The target was a PadR family transcriptional regulator from Virgisporangium.

Target sequence: MQCVDATQLLKGVLDLAVLAALRHDDGYGYDILRRLRTAGLEDVGDASVYGTLRRLFQAGYLTTYVVPSDEGPHRKYYALNAAGRVHLDRSSKVWRGFVSTMDQLLDERGITA

Starting nanobody, numbered sequentially along the chain: QVQLVESGGGLVQAGGSLRLSCAASGFLDDDYAIGWYRQAPGKEREFVAAIWWDGSNPYYADSVKGRFTISRDNAKNTVYLQMNSLKPEDTAVYYCAVGWGAASDRESEYLYWGQGTQVTVSS

Predicted starting complex, target first:
């Protein structure tokens, strides 16, 4: 029996989590993973986040670019494009409606007070 | 998950050459990079070289520039470290590692590590 934790809930919404992690700042793979974990998704793995980034990129929601250095490390960044920002906005509204519905269902005193 | 296996280590005289291999099992693409690190007895692990999985933008520590070359064989899921003009100071266990989104000299940005291969350079 699998322990109840946020990982099970996340399976339905990882696309939204990754889009949200890119809302304010572009990010490279390790940095995006770190943002998600710092936000409270501590058990999320790189394979899941990478698969999500690839899916979002192929769906047309992300762009990538490289930040070069003359003699140092290079980083490959993901960024939301215009379509990705629209998708984030729409998905966030759907999520907030879902949360509201679930909060009502989980309220021990019922839907209306 | 990615697993990494280093090979090609051994005993070599100073001035000699070795080629290390890092074979990856599992799927990697152009968003990943391979780095080489080494650890001599009693010392901290140090960066040697890194390259993107697509073979681009090799990057070296100052101590090995001009002597070591990192490269990738697209057909074999393998990254190589060609070590020439070896010195006794190069004696160490060499590790390869996979980084995501950066070919970096920051050890903490590497997610998967191999078990290491011993290189011994005798004088």
């Amino acid at each position: 029996m699998q322990c109840v934790d946020a990982t099970q809930l996340l399976k339905g919404v990882l696309d939204l989590a990754v889009l949200a992690a890119l809302r304010h700042d572009d990010g490279y793979g390790y940095d995006i993973l770190r943002r998600l974990r710092t936000a409270g998704l501590e058990d999320v793995g790189d394979a899941s986040v990478y698969g999500t980034l690839r899916r979002l990129f192929q769906a047309g929601y992300l762009t990538t670019y490289v930040v070069p250095s003359d003699e140092g490390p290079h980083r490959k960044y993901y960024a939301l494009n215009a379509a990705g920002r629209v998708h984030l906005d729409r998905s966030s509204k759907v999520w907030r409606g879902f949360v509201s519905t679930m909060d009502q269902l989980l309220d021990e005193r019922g839907i209306t007070a | 998950q990615v697993q990494l296996v280093e090979s090609g280590g051994g005993l070599v005289q100073a001035g000699g050459s070795l080629r290390l291999s890092c074979a990856a099992s599992g799927f990697l693409d152009d968003d990943y990079a391979i780095g080489w690190y080494r650890q001599a007895p009693g010392k901290e692990r140090e960066f040697v070289a890194a390259i993107w999985w697509d073979g681009s933008n090799p990057y070296y520590a100052d101590s090995v520039k001009g002597r070591f070359t990192i490269s990738r064989d697209n057909a074999k899921n393998t990254v190589y470290l060609q070590m020439n003009s070896l010195k006794p100071e190069d004696t160490a266990v060499y590790y390869c590692a996979v980084g995501w989104g950066a070919a970096s000299d920051r050890e903490s940005e590497y997610l998967y590590w191999g078990q290491g291969t011993q290189v011994t350079v005798s004088s």

Every effect described here rests on a computed assessment of a predicted interface, so neither structures nor outcomes were measured.

## Mutant 1: E109T

With E109T in the nanobody's CDR3, the modelled interface deteriorated sharply. The glutamate had rested against the target's Y28 and Y30, hydrogen bonded to Y28 and formed a salt bridge with R75. The mutant could not be placed reliably on the target, perhaps because threonine lacks both the reach and the charge for those contacts.

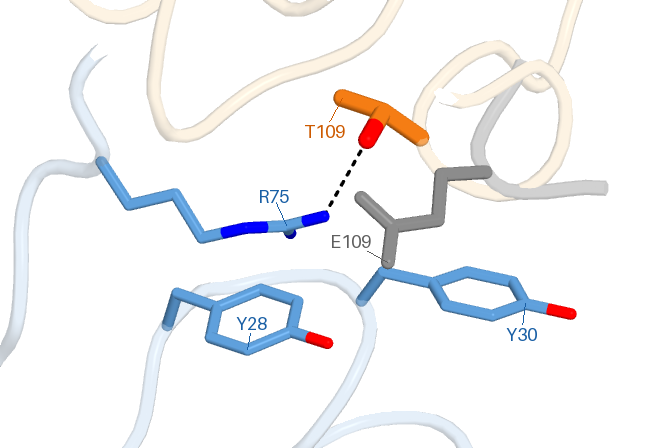
E109T beside target Y28, Y30 and R75, with the old side chain in gray, the new one in orange and the target's residues in blue. The close-ups each come from a single predicted structure, whose polar contacts are dashed; the text counts only contacts that most of the models share.

## Mutant 2: Y32L

The CDR1 substitution Y32L made the modelled interface much worse. The tyrosine had only grazed the target's D46 and Y50, yet leucine left no dependable binding pose. Such light contacts did not explain the loss, and the starting design remained the baseline.

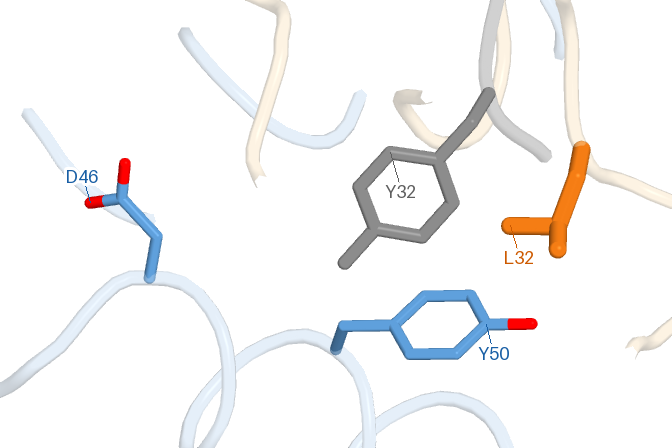
Y32L near target D46 and Y50.

## Mutant 3: W52F

W52F, in CDR2, improved the modelled interface and became the baseline. Tryptophan had lain against the target's H74 and R75, whereas phenylalanine met H74 and K76. Target K76 switched its salt bridge from binder D31 to D54, and binder N57 gained a hydrogen bond to target H74. The smaller ring may have let CDR2 settle more comfortably along this stretch.

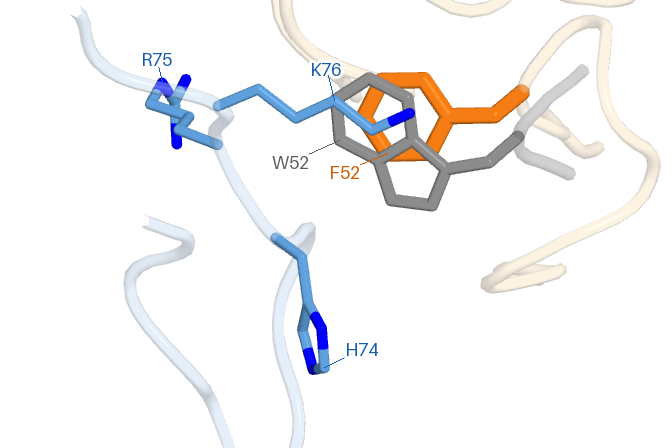
W52F with target H74, R75 and K76.

## Mutant 4: N57L

N57L in CDR2 left the modelled interface essentially unchanged and was not kept. Leucine still touched target H74 but could not hydrogen bond to it, and binder F27 lost contact with target Y50. The asparagine's hydrogen bond appeared to be dispensable.

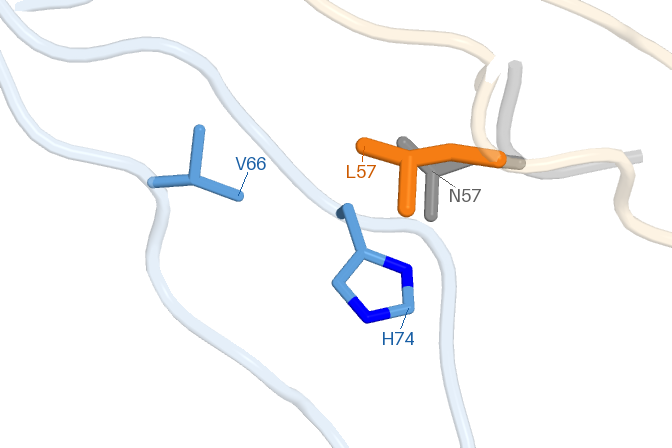
N57L beside target V66 and H74.

## Mutant 5: D29W

The modelled interface improved with D29W in CDR1, and the substitution was carried forward. Aspartate had touched and hydrogen bonded to target Y50. Tryptophan covered both Y50 and D46 on that target helix and hydrogen bonded to D46. Nearby, binder D31 gained contact with target K76, while binder D30 lost a backbone hydrogen bond to it. A broad ring plausibly suited this aromatic, acidic patch better than a small negative side chain.

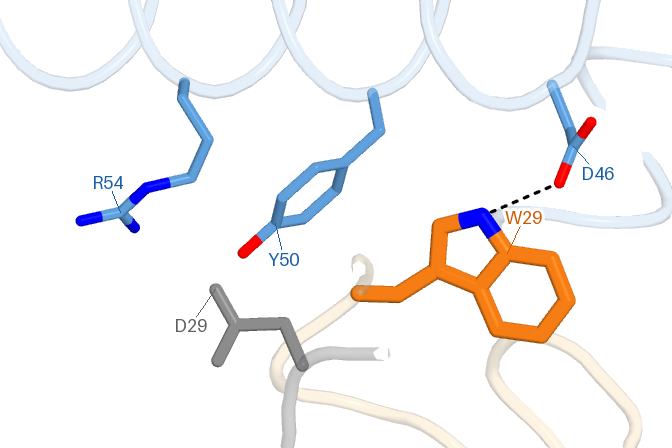
D29W with target D46, Y50 and R54.

## Mutant 6: W100N

W100N in CDR3 caused a steep deterioration of the modelled interface and was dropped. Tryptophan had nestled among the target's G29, Y30, D46, V49, Y50 and L53, with a backbone hydrogen bond to Y30. No trustworthy pose emerged with asparagine, which was probably too small and polar for this largely hydrophobic pocket.

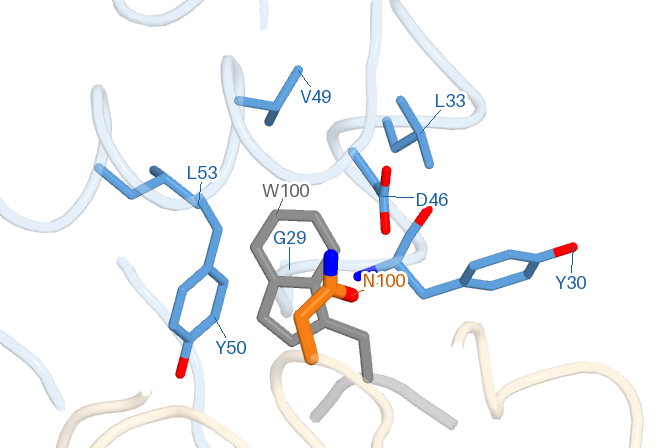
W100N among target G29, Y30, L33, D46, V49, Y50 and L53.

## Mutant 7: S104G

After S104G in CDR3, the modelled interface held steady, and the baseline stayed as it was. Serine had brushed the target's P73 and R75, and glycine brushed only P73. Neighboring binder A103 lost its backbone hydrogen bond with target H74 at no evident cost.

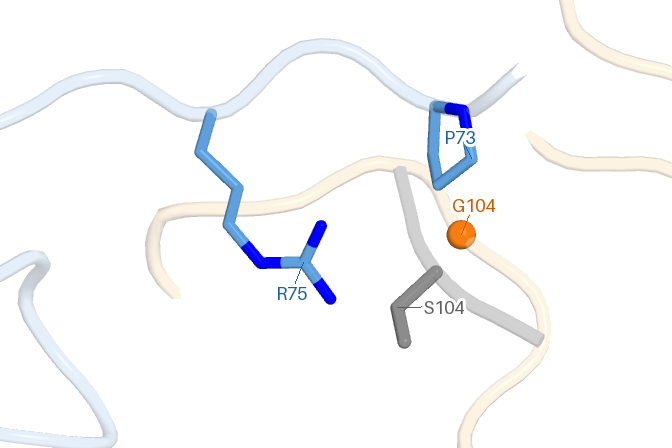
S104G near target P73 and R75.

## Mutant 8: F27E, W100M and A103T

Combining F27E in CDR1 with W100M and A103T in CDR3 improved the modelled interface, and all three entered the baseline. Position 27 had no consistent target contact before or after. Methionine, flexible and more hydrophobic than asparagine, occupied the tryptophan's pocket, touching target L33 instead of L53 and preserving the backbone bond to Y30. Threonine kept the backbone pairing with target H74 and added another hydrogen bond to that residue's backbone.

Elsewhere, binder W29 reached target R54, and binder D30 and D31 regained their hydrogen bond and salt bridge, respectively, with target K76. No single substitution could be credited with the gain.

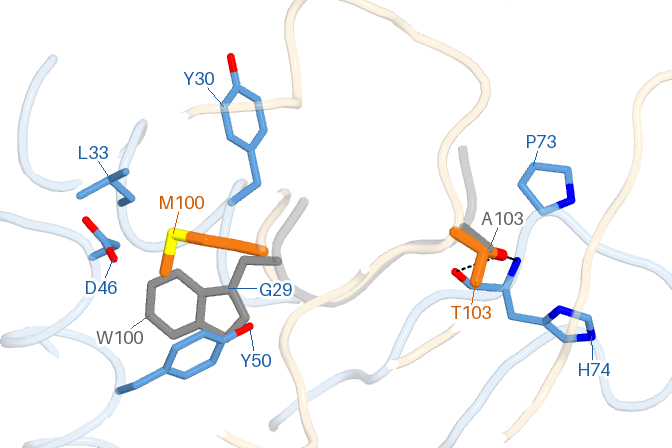
W100M and A103T with target G29, Y30, L33, D46, Y50, P73 and H74.

## Mutant 9: Y59H

Y59H in CDR2 made no appreciable difference to the modelled interface and was set aside. Histidine lay against the target's G72 and P73 as tyrosine had, and binder N57 picked up a backbone hydrogen bond to target H74. Either ring seemed adequate for this loop.

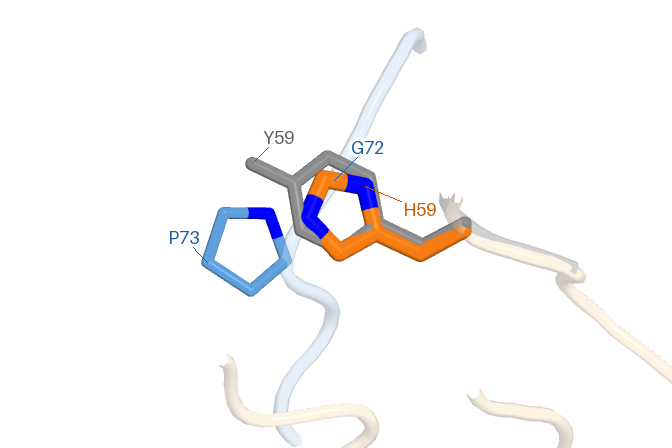
Y59H against target G72 and P73.

## Mutant 10: N57S

The modelled interface was about the same with N57S, so asparagine stayed. Serine maintained the contact with target H74 and added a hydrogen bond. Together with N57L, this suggested that gaining or losing that bond mattered little.

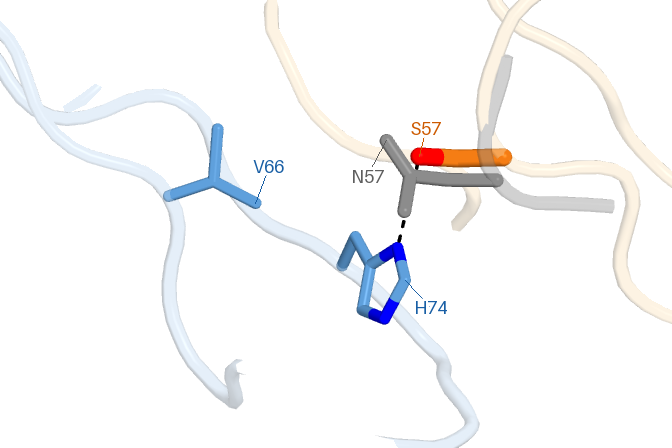
N57S beside target V66 and H74.

## Mutant 11: S56D

S56D in CDR2 neither improved nor worsened the modelled interface noticeably, and it was not retained. Serine had skimmed target K76. Although aspartate can pair with lysine, here it made no lasting contact. Binder D30 also lost its bond to target K76, and binder L111 its contact with target L33.

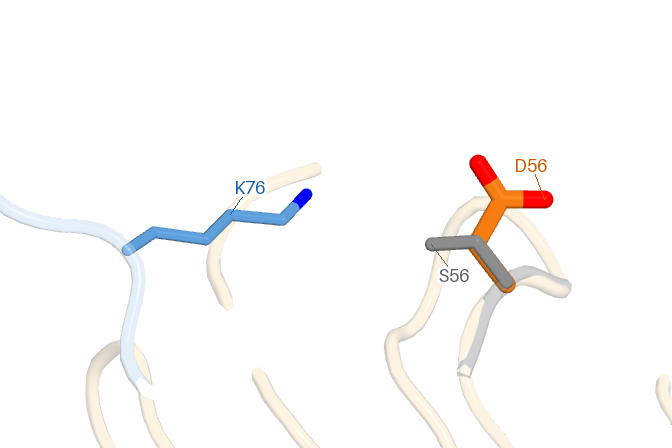
S56D near target K76.

## Mutant 12: G101N, T103I and Y112F

Under the CDR3 substitutions G101N, T103I and Y112F, the modelled interface deteriorated severely, and the set was discarded. In the baseline, G101 had made backbone hydrogen bonds to the target's Y50 and K76, T103 had bonded to target H74, and Y112 to target D46. The mutant had no reliable pose. Crowding at 101 or removal of either hydroxyl group could have been responsible.

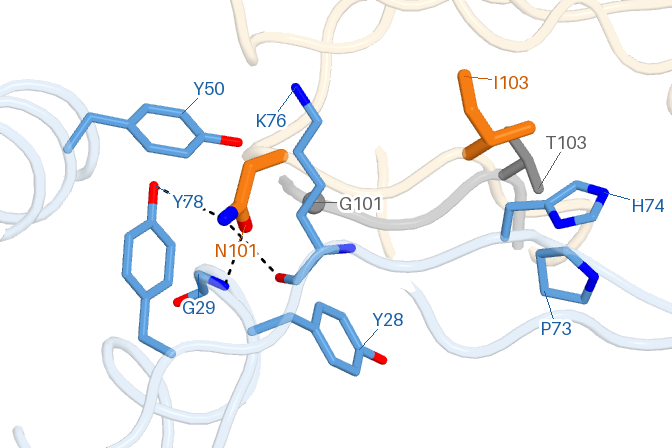
G101N and T103I with target Y28, G29, Y50, P73, H74, K76 and Y78.

## Mutant 13: Y32K, P58T and S108A

Y32K, P58T and S108A, one in each CDR, together worsened the modelled interface greatly and were not kept. Lysine still touched target Y50 but replaced the tyrosine's hydrogen bond and packing at target D46 with a salt bridge. Position 58 lost a faint contact with target H74, position 108 its backbone hydrogen bond to target Y30, and binder D31 its salt bridge with target K76. The new charge pair apparently could not offset the other changes.

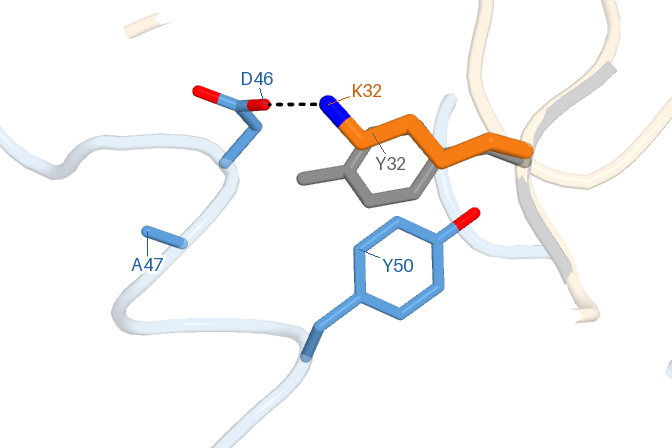
Y32K beside target D46, A47 and Y50.

## Mutant 14: N57Q, Y59H and E109L

N57Q and Y59H in CDR2, joined by E109L in CDR3, brought a large deterioration of the modelled interface, leaving the baseline in place. Both CDR2 positions kept their contacts, and glutamine added a hydrogen bond to target H74. Leucine held on to target Y30 but lost Y28 entirely. Binder S108 lost its bond to target Y30, and binder L111 its packing against target Y30 and L33. E109L was the likeliest cause, given the earlier single substitutions at these positions, though it was not tested alone.

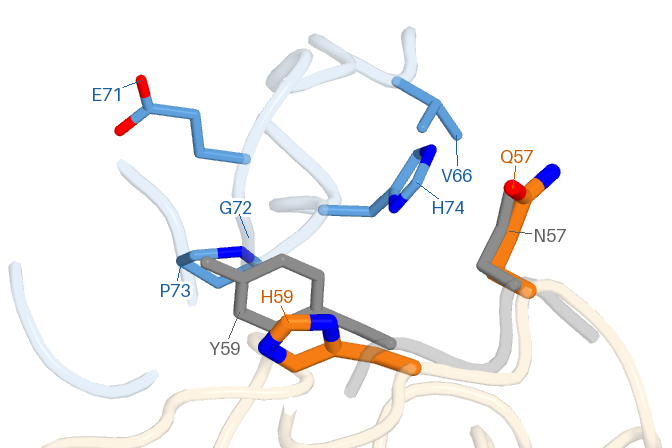
N57Q and Y59H with target V66, E71, G72, P73 and H74.

## Mutant 15: F52S

The modelled interface deteriorated badly with F52S in CDR2, so phenylalanine stayed. Its ring had pressed against the target's H74 and K76, while serine found no steady partner. Binder N57 gained a bond to target H74, but binder D30 and D54 lost their links to target K76, and binder M100 its backbone bond to target Y30. The ring may have helped position all three CDRs.

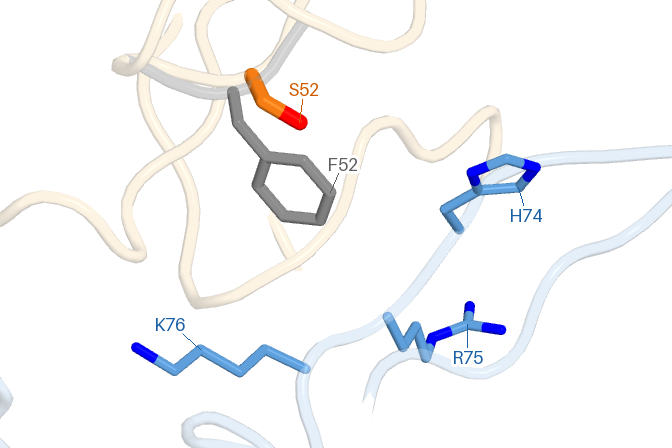
F52S with target H74, R75 and K76.

## Mutant 16: D31W, S56G and L111I

Introducing D31W, S56G and L111I across the three CDRs left the modelled interface far worse, and none was adopted. Tryptophan spread over the target's Y50, T64, K76 and Y78 but gave up the aspartate's salt bridge to K76 and hydrogen bond to Y78. Glycine made no steady contact, and isoleucine kept target D46 while losing Y30 and L33. Binder Y32 and S108 also lost contacts. Wider packing at 31 did not rescue the combination, though the blame could not be apportioned.

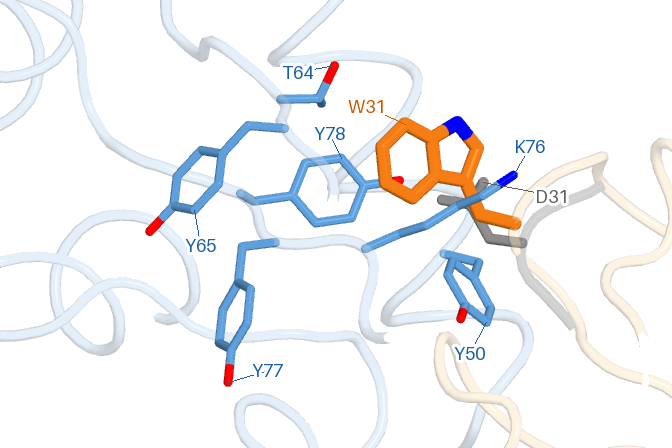
D31W among target Y50, T64, Y65, K76, Y77 and Y78.

## Mutant 17: G101W

G101W in CDR3 made the modelled interface deteriorate drastically and was rejected. Glycine had come close enough to bond through its backbone to the target's Y50 and K76. Tryptophan yielded no credible pose, probably because that close approach left no room for a bulky side chain.

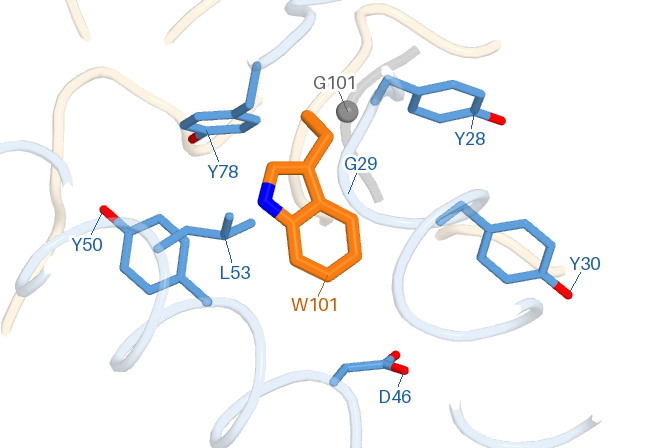
G101W among target Y28, G29, Y30, D46, Y50, L53 and Y78.

## Mutant 18: G101M, S108F and E109G

With G101M, S108F and E109G in CDR3, the modelled interface deteriorated heavily, and the baseline stood. G101 had bonded to the target's Y50 and K76, S108 to target Y30 and E109 to target Y28. The mutant could not be positioned with confidence. Added bulk at 101 or 108 and the missing glutamate were all plausible causes.

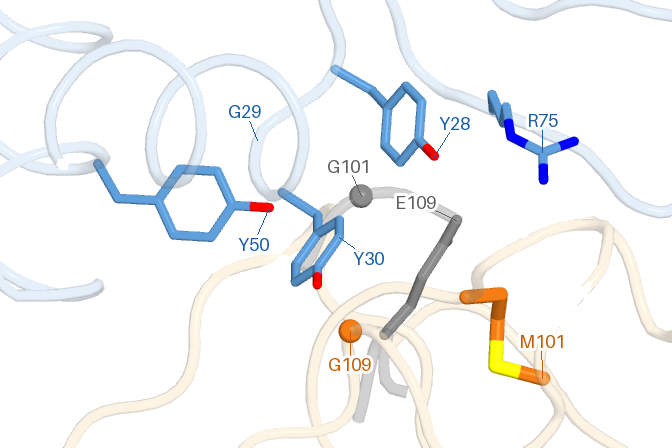
G101M and E109G, laid onto the earlier design's pose, with target Y28, G29, Y30, Y50 and R75.

## The resulting design

The best design was mutant 8, carrying F27E, D29W, W52F, W100M and A103T. Its modelled interface was confidently predicted and much improved over the start.

Final sequence: QVQLVESGGGLVQAGGSLRLSCAASGELWDDYAIGWYRQAPGKEREFVAAIFWDGSNPYYADSVKGRFTISRDNAKNTVYLQMNSLKPEDTAVYYCAVGMGATSDRESEYLYWGQGTQVTVSS

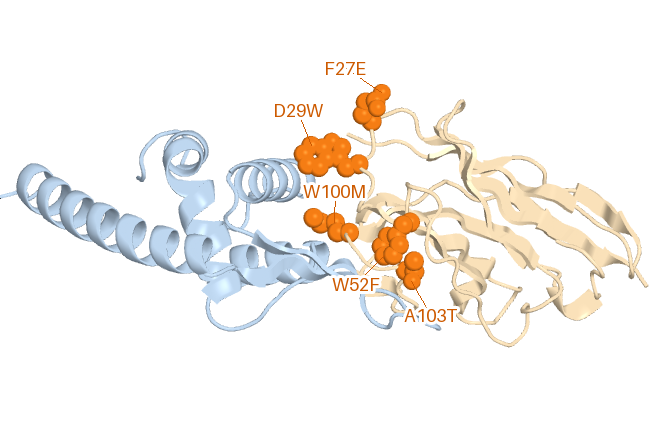
The whole final complex, with the target in pale blue, the binder in pale orange and the side chains that differ from the start as orange spheres.

## What this target wants from a binder

The predictions favored a CDR3 with a sizeable hydrophobic residue at 100, methionine or tryptophan, in the pocket around the target's Y30, V49 and Y50. They also favored glycine at 101, backbone pairing from 101 and 103 to the target's K76 and H74, and glutamate at 109 reaching target Y28. Binder L111 and Y112 covered target D46, though neither was varied alone.

In the other loops, the preference was for aromatic side chains: tryptophan at 29 and tyrosine at 32 against the helix bearing target Y50, and phenylalanine at 52 against target H74 and K76. Binder aspartates at 31 and 54 paired with that lysine. Positions 56, 57, 59 and 104 tolerated the single substitutions tried, without gaining from them.

The predictions argued against small polar residues at 52 or 100, bulk at 101, and replacing the binder's Y32 or E109. An extra hydrogen bond or salt bridge was no guarantee of a better modelled interface, especially when established contacts were lost alongside it.